A binder for this site on dihydroxy-acid dehydratase from Paracoccaceae has to cover a chemically mixed surface. The target's helices and loops present oily side chains close to polar groups and charges, and any polar group that is shut away from water needs a new partner.

The target sequence is: MTARWLRSLRLSLAALILPLAGCFETAPLTEAATRGLMPASGPSEVTVLRGAVRVAGPAGYCIDVEATTESDIEAFVLLVRCRMTLRPTPVLSATVTGLQTDGTPDMFRSLPEFMRSTPGRAQLSRSGDPRDVEVLEATYADGAVWLLIRDEGNPSSFDETYWRAILPVAGRVMTLAVLAAADHPFERDSGLGILQTFVRRMYAVNAQG

The starting design, a 77-residue minibinder, is: MKNFEKMKEPLVLKGEEYEAYERKTPLSKGAYYIWYIIPLEDPDKFVVHTEFYDKDGNLVMFFSIYVNKEILELFLE

In silico complex, binder last:
Amino acid sequence: MTARWLRSLRLSLAALILPLAGCFETAPLTEAATRGLMPASGPSEVTVLRGAVRVAGPAGYCIDVEATTESDIEAFVLLVRCRMTLRPTPVLSATVTGLQTDGTPDMFRSLPEFMRSTPGRAQLSRSGDPRDVEVLEATYADGAVWLLIRDEGNPSSFDETYWRAILPVAGRVMTLAVLAAADHPFERDSGLGILQTFVRRMYAVNAQG
Amino acid sequence: MKNFEKMKEPLVLKGEEYEAYERKTPLSKGAYYIWYIIPLEDPDKFVVHTEFYDKDGNLVMFFSIYVNKEILELFLE
């Protein structure tokens, strides 16, 4: 009885800090936008969650170590082009939850329907306001949920429309994103192609054990 | 809370107890999600915590977001 009271009196938001699709990601993306989406030198691959998960981007992408954050229960990895290019390039992110799961297909098959709903759009919204979000595409294929999202709450340096994938990798749920610079939006198919390559890369690096 | 039931037992998240309102919503093929609304100390602030379960009742993923009362009312039908 006394322990329950003390724990109740010390209620913390620690369990509520780790949204899979949301608010935590916004701060690192805002920081990257402040730096002007500059290339970063860094490794091509990182291991997070005490070695449980490997994160790597497509060829030519490097991990922005300064924007990468990790706790015992969640990791966020930001990936940018390794070298400056004549055209602004998309920014990639990966968020990995500490929750271990078998990732059964039945639940993931249902996520497209959820993501179109009011609570789903609120969860996708960087502001938390579902009215800021329109889900343009939502499908389940190849073990992943694929989303094309317009979010008025994206940082102003990024285009409002971006791609996201939600998938189980290495026994954990991972959320990947591909964001274009505001003044260089990508064609829908080119953004999806980058995301598909990113997803395949994540499967490959985590299948090697 | 319209369409939500106040929980008889506290919601336990990471070993901490919260008073909450809940709503279970079915998804396709026996999957479902549970929507928890957690009032905070500030009366205009809430957490919406959503848990996703497969047909066998295993927790697969969850989300939490902070919302104000205006945004919360958009979740209520």

All structures and effects on binding described here are computed from predicted complexes rather than measured. Each mutant is compared with the current lead, the best design up to that point.

The first change, p.Asp54Ala, removes a carboxylate from a binder loop that rests against the target's Thr104. Once it is introduced, the binder is predicted to bind neither more tightly nor more weakly. Ala54 still touches Thr104, and in a shifted pose the binder's Thr50 gains a hydrogen bond to target Gln123. The carboxylate seems dispensable, but the starting design remains the lead.

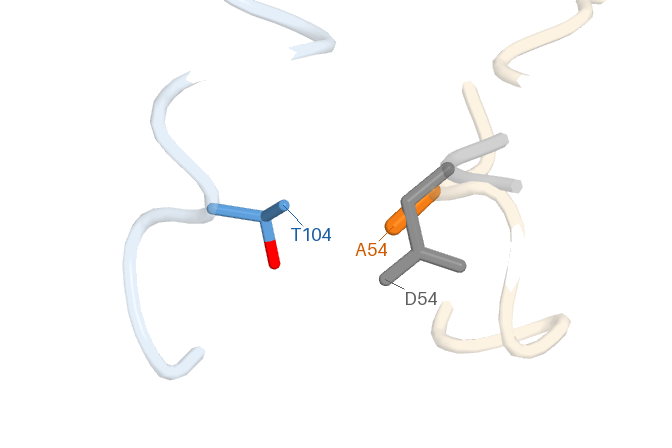
The p.Asp54Ala site, with the old side chain in gray, the new one in orange and target Thr104 in blue. Dashes in these pictures mark polar contacts in a single prediction; the discussion ignores those that don't recur across predictions.

On strand 5, the binder's Phe52 lies against target Met107, Leu111 and Phe114, and p.Phe52Asp replaces its ring with a short acid. In this variant, the predicted association is weaker than in the current lead. No reliable pose emerges, so there are no new contacts to inspect. A likely reason is the cost of putting a charge among nonpolar side chains while giving up the ring's packing.

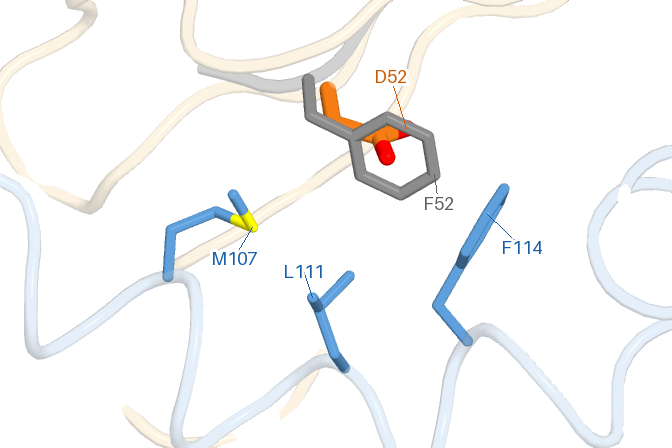
The p.Phe52Asp change beside target Met107, Leu111 and Phe114.

The change p.Phe52Tyr adds a hydroxyl to the same ring, amid the same neighbors. Computational scoring places it above the current lead. The pose shifts, and Tyr52 packs against target Ser110, Leu111 and Phe114 while hydrogen-bonding to the backbone of Met107, Ser110 and Leu111. The binder's Ser28 also gains a backbone hydrogen bond to target Glu113. Tyrosine probably suits this spot because it preserves the ring while offering the target's main chain a polar partner. This mutant becomes the lead.

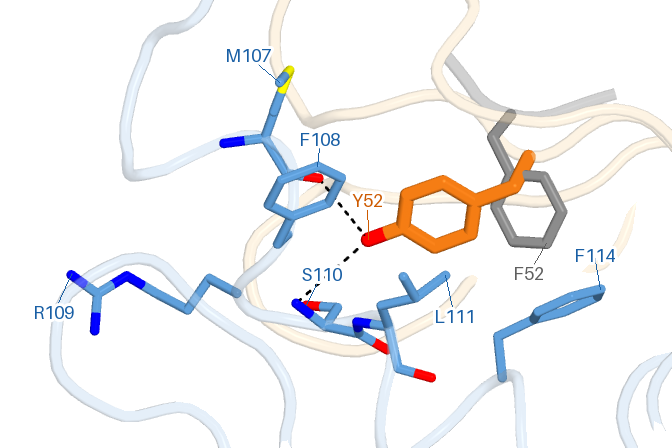
The p.Phe52Tyr change with target Met107 through Leu111 and Phe114.

In the binder's helix, Phe75 covers target Thr118, Pro119 and Ala122. Once p.Phe75Leu is introduced, the design becomes a weaker binder in the prediction. Leu75 touches Thr118, Ala122 and Pro130 but misses Pro119, and as the pose shifts, the binder's Thr50 loses Pro119 too. Leucine is still hydrophobic, so the loss plausibly reflects its smaller size and lack of a flat face.

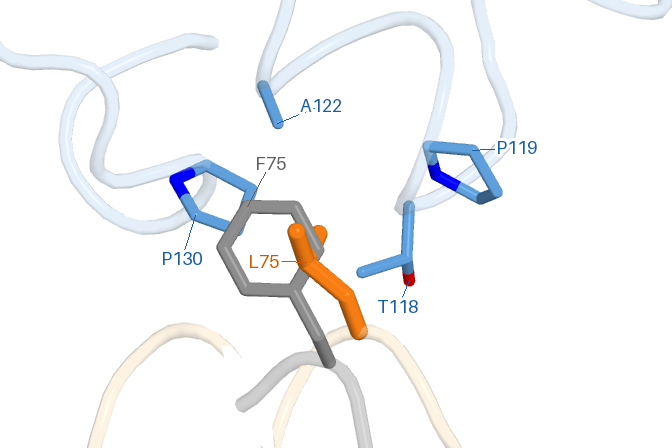
The p.Phe75Leu change among target Thr118, Pro119, Ala122 and Pro130.

The binder's Phe63, on strand 6, leans on target Gln123, and p.Phe63Ile gives it a shorter side chain that branches next to the backbone. For this variant, modelled binding is far weaker than for the current lead, and the binder cannot be placed with confidence. Isoleucine generally sits well in strands, so the trouble may lie in its reach or shape at the interface.

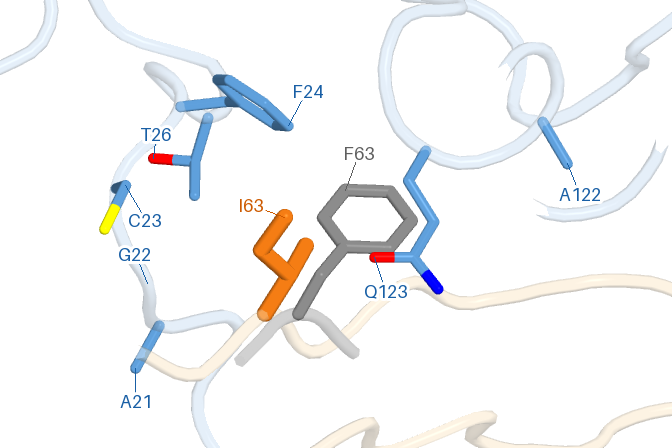
The p.Phe63Ile change near target Ala21 through Phe24, Ala122 and Gln123.

With p.Phe46Tyr, a hydroxyl is added to a strand 5 residue that has no consistent contact with the target. The calculation places this mutant level with the current lead. Tyr46 finds no regular partner either, although a shift in pose brings binder Val47 against target Leu18 and binder Met61 against target Cys23. Extra contacts in a model need not mean a better design, and Phe46 stays.

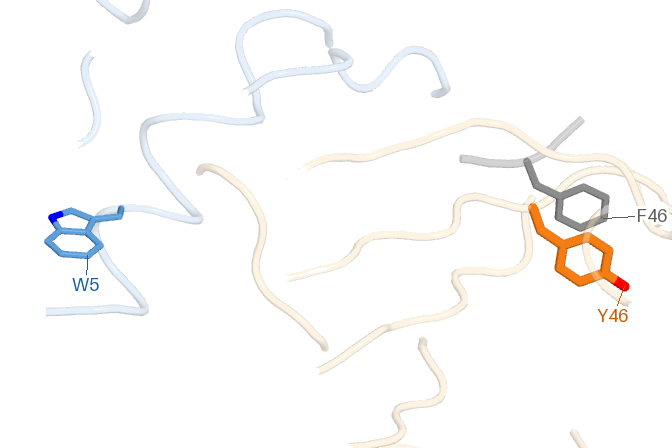
The p.Phe46Tyr change shown with target Trp5.

On strand 6, the binder's Tyr66 only grazes target Ile17, Leu20 and Ala21. Once p.Tyr66Gln is introduced, the expected affinity is about the same. In a shifted pose, Gln66 brushes target Ala15 and Pro19, while binder Met61 picks up target Cys23 and Phe24. Such a lightly engaged ring can apparently give way to a neutral amide, but the lead is unchanged.

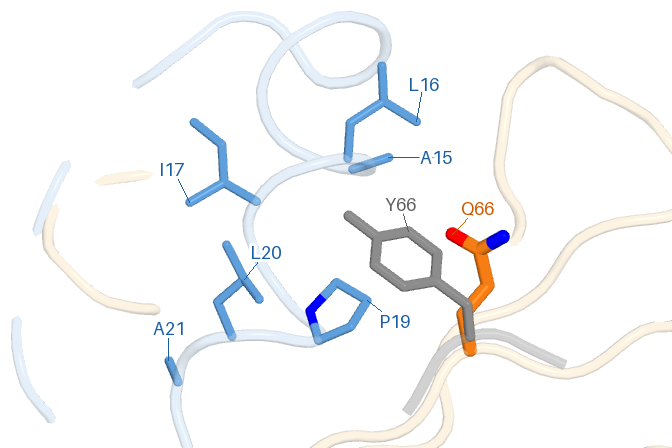
The p.Tyr66Gln change near target Ala15, Ile17, Pro19, Leu20 and Ala21.

The change p.Tyr66Asp puts an acid in place of that same lightly engaged tyrosine. In this variant, the computed hold on the target is far weaker than in the current lead. Asp66 has no stable contact, and the pose moves, separating binder Thr50 from target Pro119 and breaking the hydrogen bond from Tyr52 to target Ser110. Since glutamine is tolerated, polarity alone is an unlikely cause. Charge near a nonpolar stretch of the target, or aspartate's poor fit to strands, is more plausible.

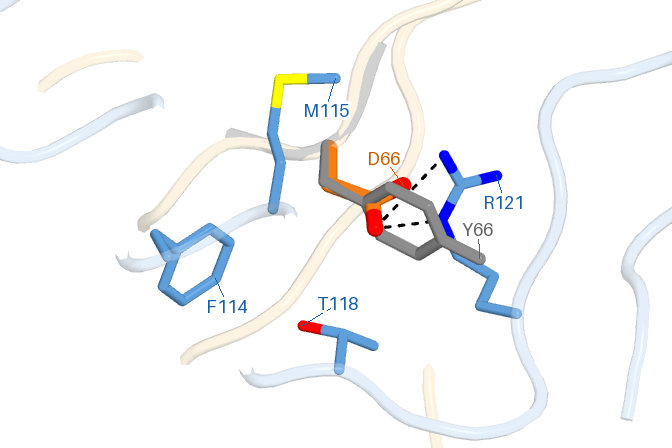
The p.Tyr66Asp change, with the old binder laid onto the new pose and target Phe114, Met115, Thr118 and Arg121 drawn.

Back at binder position 63, p.Phe63Arg swaps the ring that rests on target Gln123 for a long, positively charged side chain. Scoring of the modelled complex puts it level with the current lead. The pose shifts, but Arg63 still lies along Gln123 and adds hydrogen bonds to the backbone of target Ala122, Gln123 and Ser125. Arginine and phenylalanine both have reach and a flat end group, which may be what isoleucine lacks. The lead keeps Phe63.

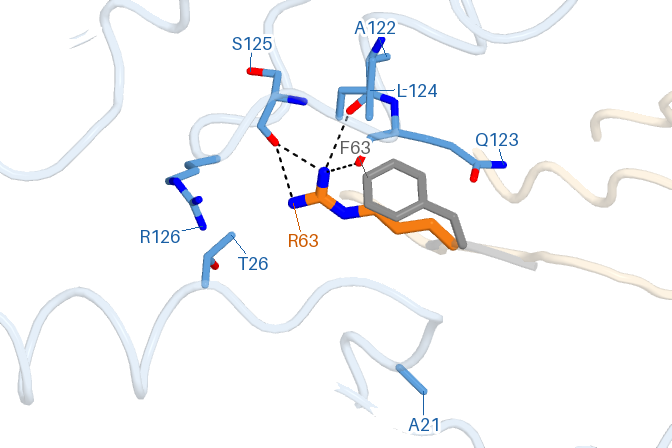
The p.Phe63Arg change alongside target Ala122 through Arg126.

The binder's Pro43 sits in a loop and makes no lasting contact with the target. Once p.Pro43Ser is introduced, the design is predicted to be a far weaker binder. No dependable pose is found, and the contacts do not explain the result. Proline restricts the backbone, so it may hold the loop in a shape that positions the neighboring strands.

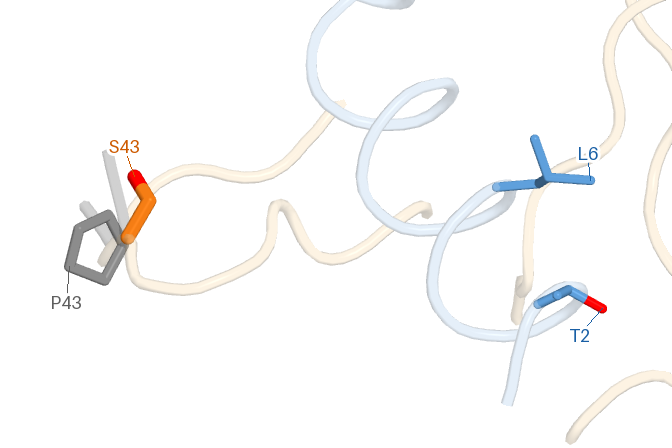
The p.Pro43Ser change shown with target Thr2 and Leu6.

In the binder's helix, Ile71 touches target Asp129, and p.Ile71Arg sets a positive charge beside that acid. In this variant, predicted binding is about as strong as in the current lead. Arg71 forms a salt bridge with Asp129 but also comes close to target Arg131, which loses its own salt bridge to binder Glu70. Binder Phe75 also slips off target Pro119. The gains and losses seem to cancel, and Ile71 is retained.

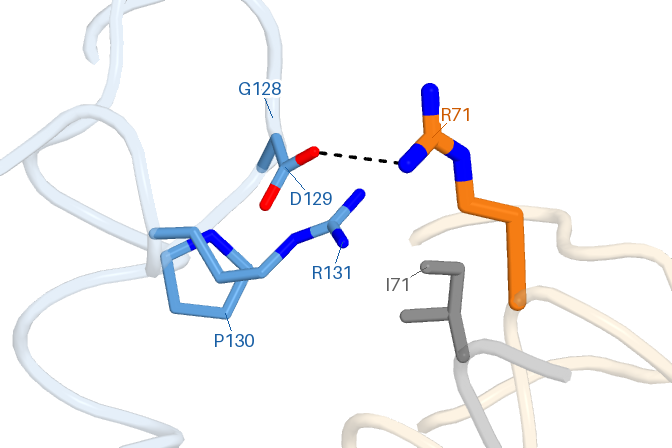
The p.Ile71Arg change facing target Gly128, Asp129, Pro130 and Arg131.

A helical turn further on, p.Leu74Val shortens a binder side chain that meets target Pro130 and Arg131. The prediction ranks this mutant above the current lead. Val74 keeps the contact with Arg131, and elsewhere binder Tyr33 now reaches target Ser117. A smaller residue may let the surrounding surfaces settle together, though the contacts offer only thin evidence. The new lead carries both Tyr52 and Val74.

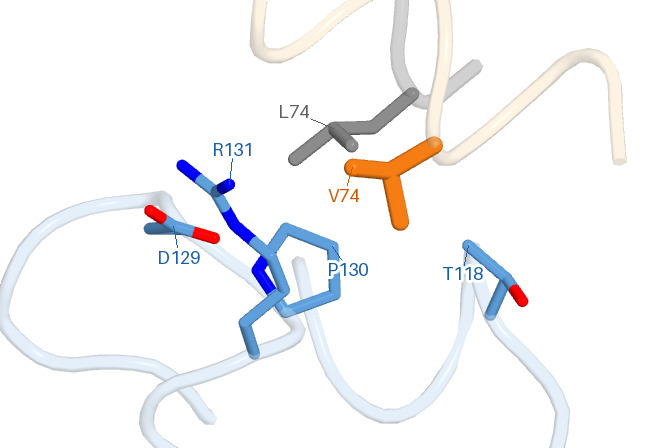
The p.Leu74Val change near target Thr118, Asp129, Pro130 and Arg131.

The binder's Tyr33, on strand 4, now spans target Phe114, Ser117 and Pro119. Once p.Tyr33Leu is introduced, modelled binding becomes far weaker, and no trustworthy arrangement of the complex is obtained. Aromatic rings pack well against both phenylalanine and proline, and leucine is probably too short and the wrong shape to bridge them.

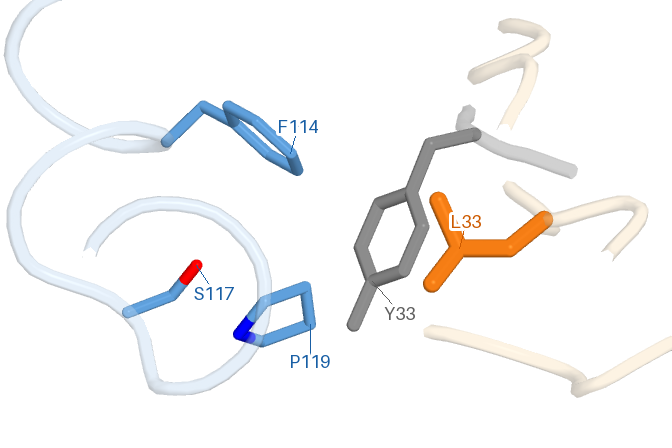
The p.Tyr33Leu change beside target Phe114, Ser117 and Pro119.

The change p.Tyr52Met replaces the binder tyrosine that contacts target Ser110, Leu111 and Phe114 and, in this lead, hydrogen-bonds to the backbone of Met107 and Leu111. In this variant, the interaction is expected to be weaker than in the current lead. Met52 packs against the same residues but makes none of those hydrogen bonds. Taken with phenylalanine and aspartate, this suggests that the position is best served by nonpolar bulk and a hydrogen-bond donor together.

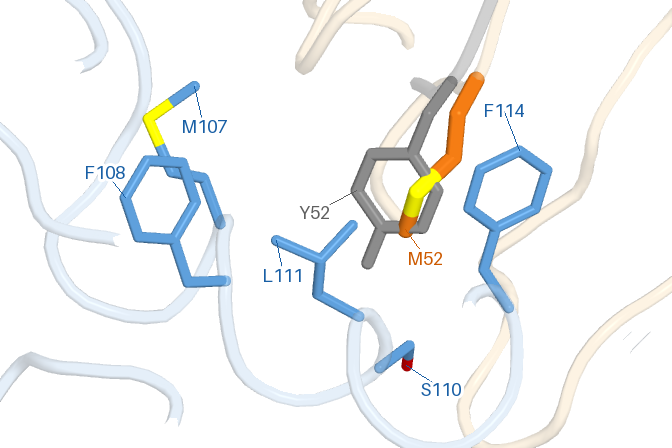
The p.Tyr52Met change with target Met107, Phe108, Ser110, Leu111 and Phe114.

Next, p.Phe75Leu is made with Val74 as its neighbor, in a lead where the binder's Phe75 covers target Thr118, Pro119, Ala122 and Pro130. Computational scoring places it below the current lead. Leu75 keeps only Thr118 and Pro130, and binder Tyr33 loses target Ser117. Leucine misses Pro119 in both backgrounds, which supports the inference that this patch needs the breadth of the ring.

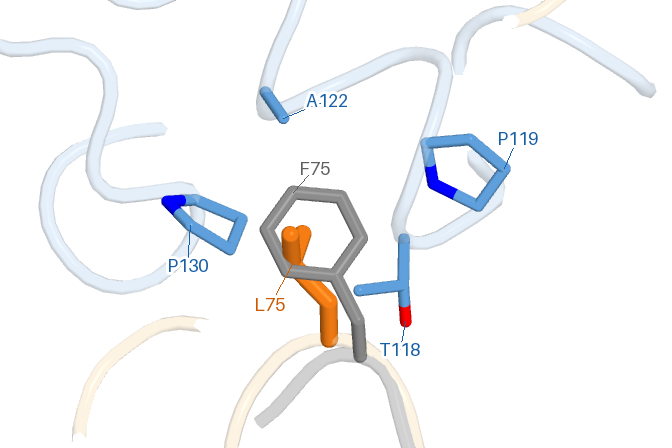
The p.Phe75Leu change shown against target Thr118, Pro119, Ala122 and Pro130.

On strand 4, the binder's Trp35 touches target Pro119 in the starting design but has no steady partner in the current lead. Once p.Trp35Val is introduced, the design is predicted to bind more tightly. Val35 sits against Pro119, and binder Tyr66 gains a hydrogen bond to the backbone of target Ala15, although Tyr52 loses its bond to target Met107. A compact residue that favors strands probably fits here more easily than the bulky indole. Val35 joins the lead.

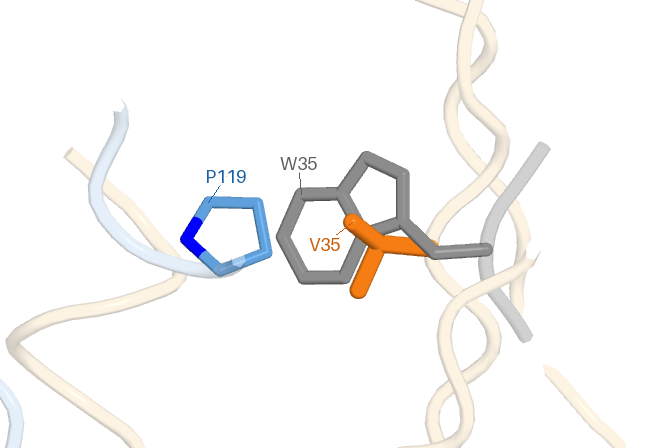
The p.Trp35Val change next to target Pro119.

On strand 3, the binder's Ser28 makes backbone hydrogen bonds to target Ser110 and Glu113, and its side chain also bonds to Glu113. In the p.Ser28Lys variant, computed binding is about as strong as in the current lead. Lys28 keeps the backbone bonds and lies against Glu113 without forming a salt bridge, while binder Leu27 gains contact with Ser110. This position appears to work mainly through its main chain, and the change is not carried forward.

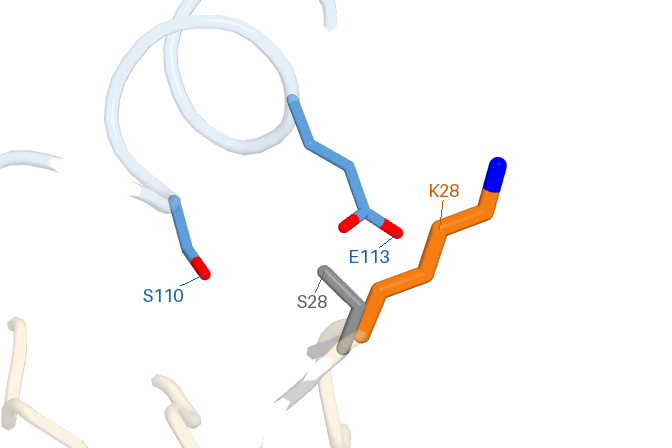
The p.Ser28Lys change beside target Ser110 and Glu113.

The best design of the series combines p.Trp35Val, p.Phe52Tyr and p.Leu74Val. It ranks far above the starting design in predicted binding, and its interface is modelled with confidence.

Its sequence is: MKNFEKMKEPLVLKGEEYEAYERKTPLSKGAYYIVYIIPLEDPDKFVVHTEYYDKDGNLVMFFSIYVNKEILEVFLE

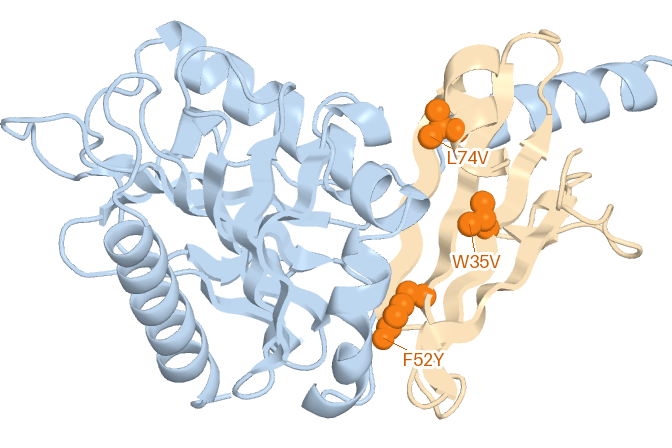
The whole final complex, with the target in pale blue, the binder in pale orange and the side chains that differ from the start as orange spheres.

Against this target, the predictions favor an interface carried by aromatic side chains. Binder position 52 does best with tyrosine, which packs against target Leu111 and Phe114 and hydrogen-bonds to the Leu111 backbone. The binder's Tyr33 and Phe75 supply broad rings around target Pro119, and position 63 accepts phenylalanine or arginine, both able to lie against target Gln123. Beside these anchors, compact valines are preferred to the larger residues at binder positions 35 and 74. Polar contacts complete the modelled surface, including the backbone bonds of binder Ser28 and the salt bridge from binder Glu70 to target Arg131.

The predictions argue against leucine at binder position 33 or 75, isoleucine at 63, methionine at 52, and aspartate at 52 or 66. They also favor keeping Pro43, even though it has no steady contact with the target. Positive charges at 28, 63 or 71 are tolerated, but bring no predicted gain over the neutral residues already there.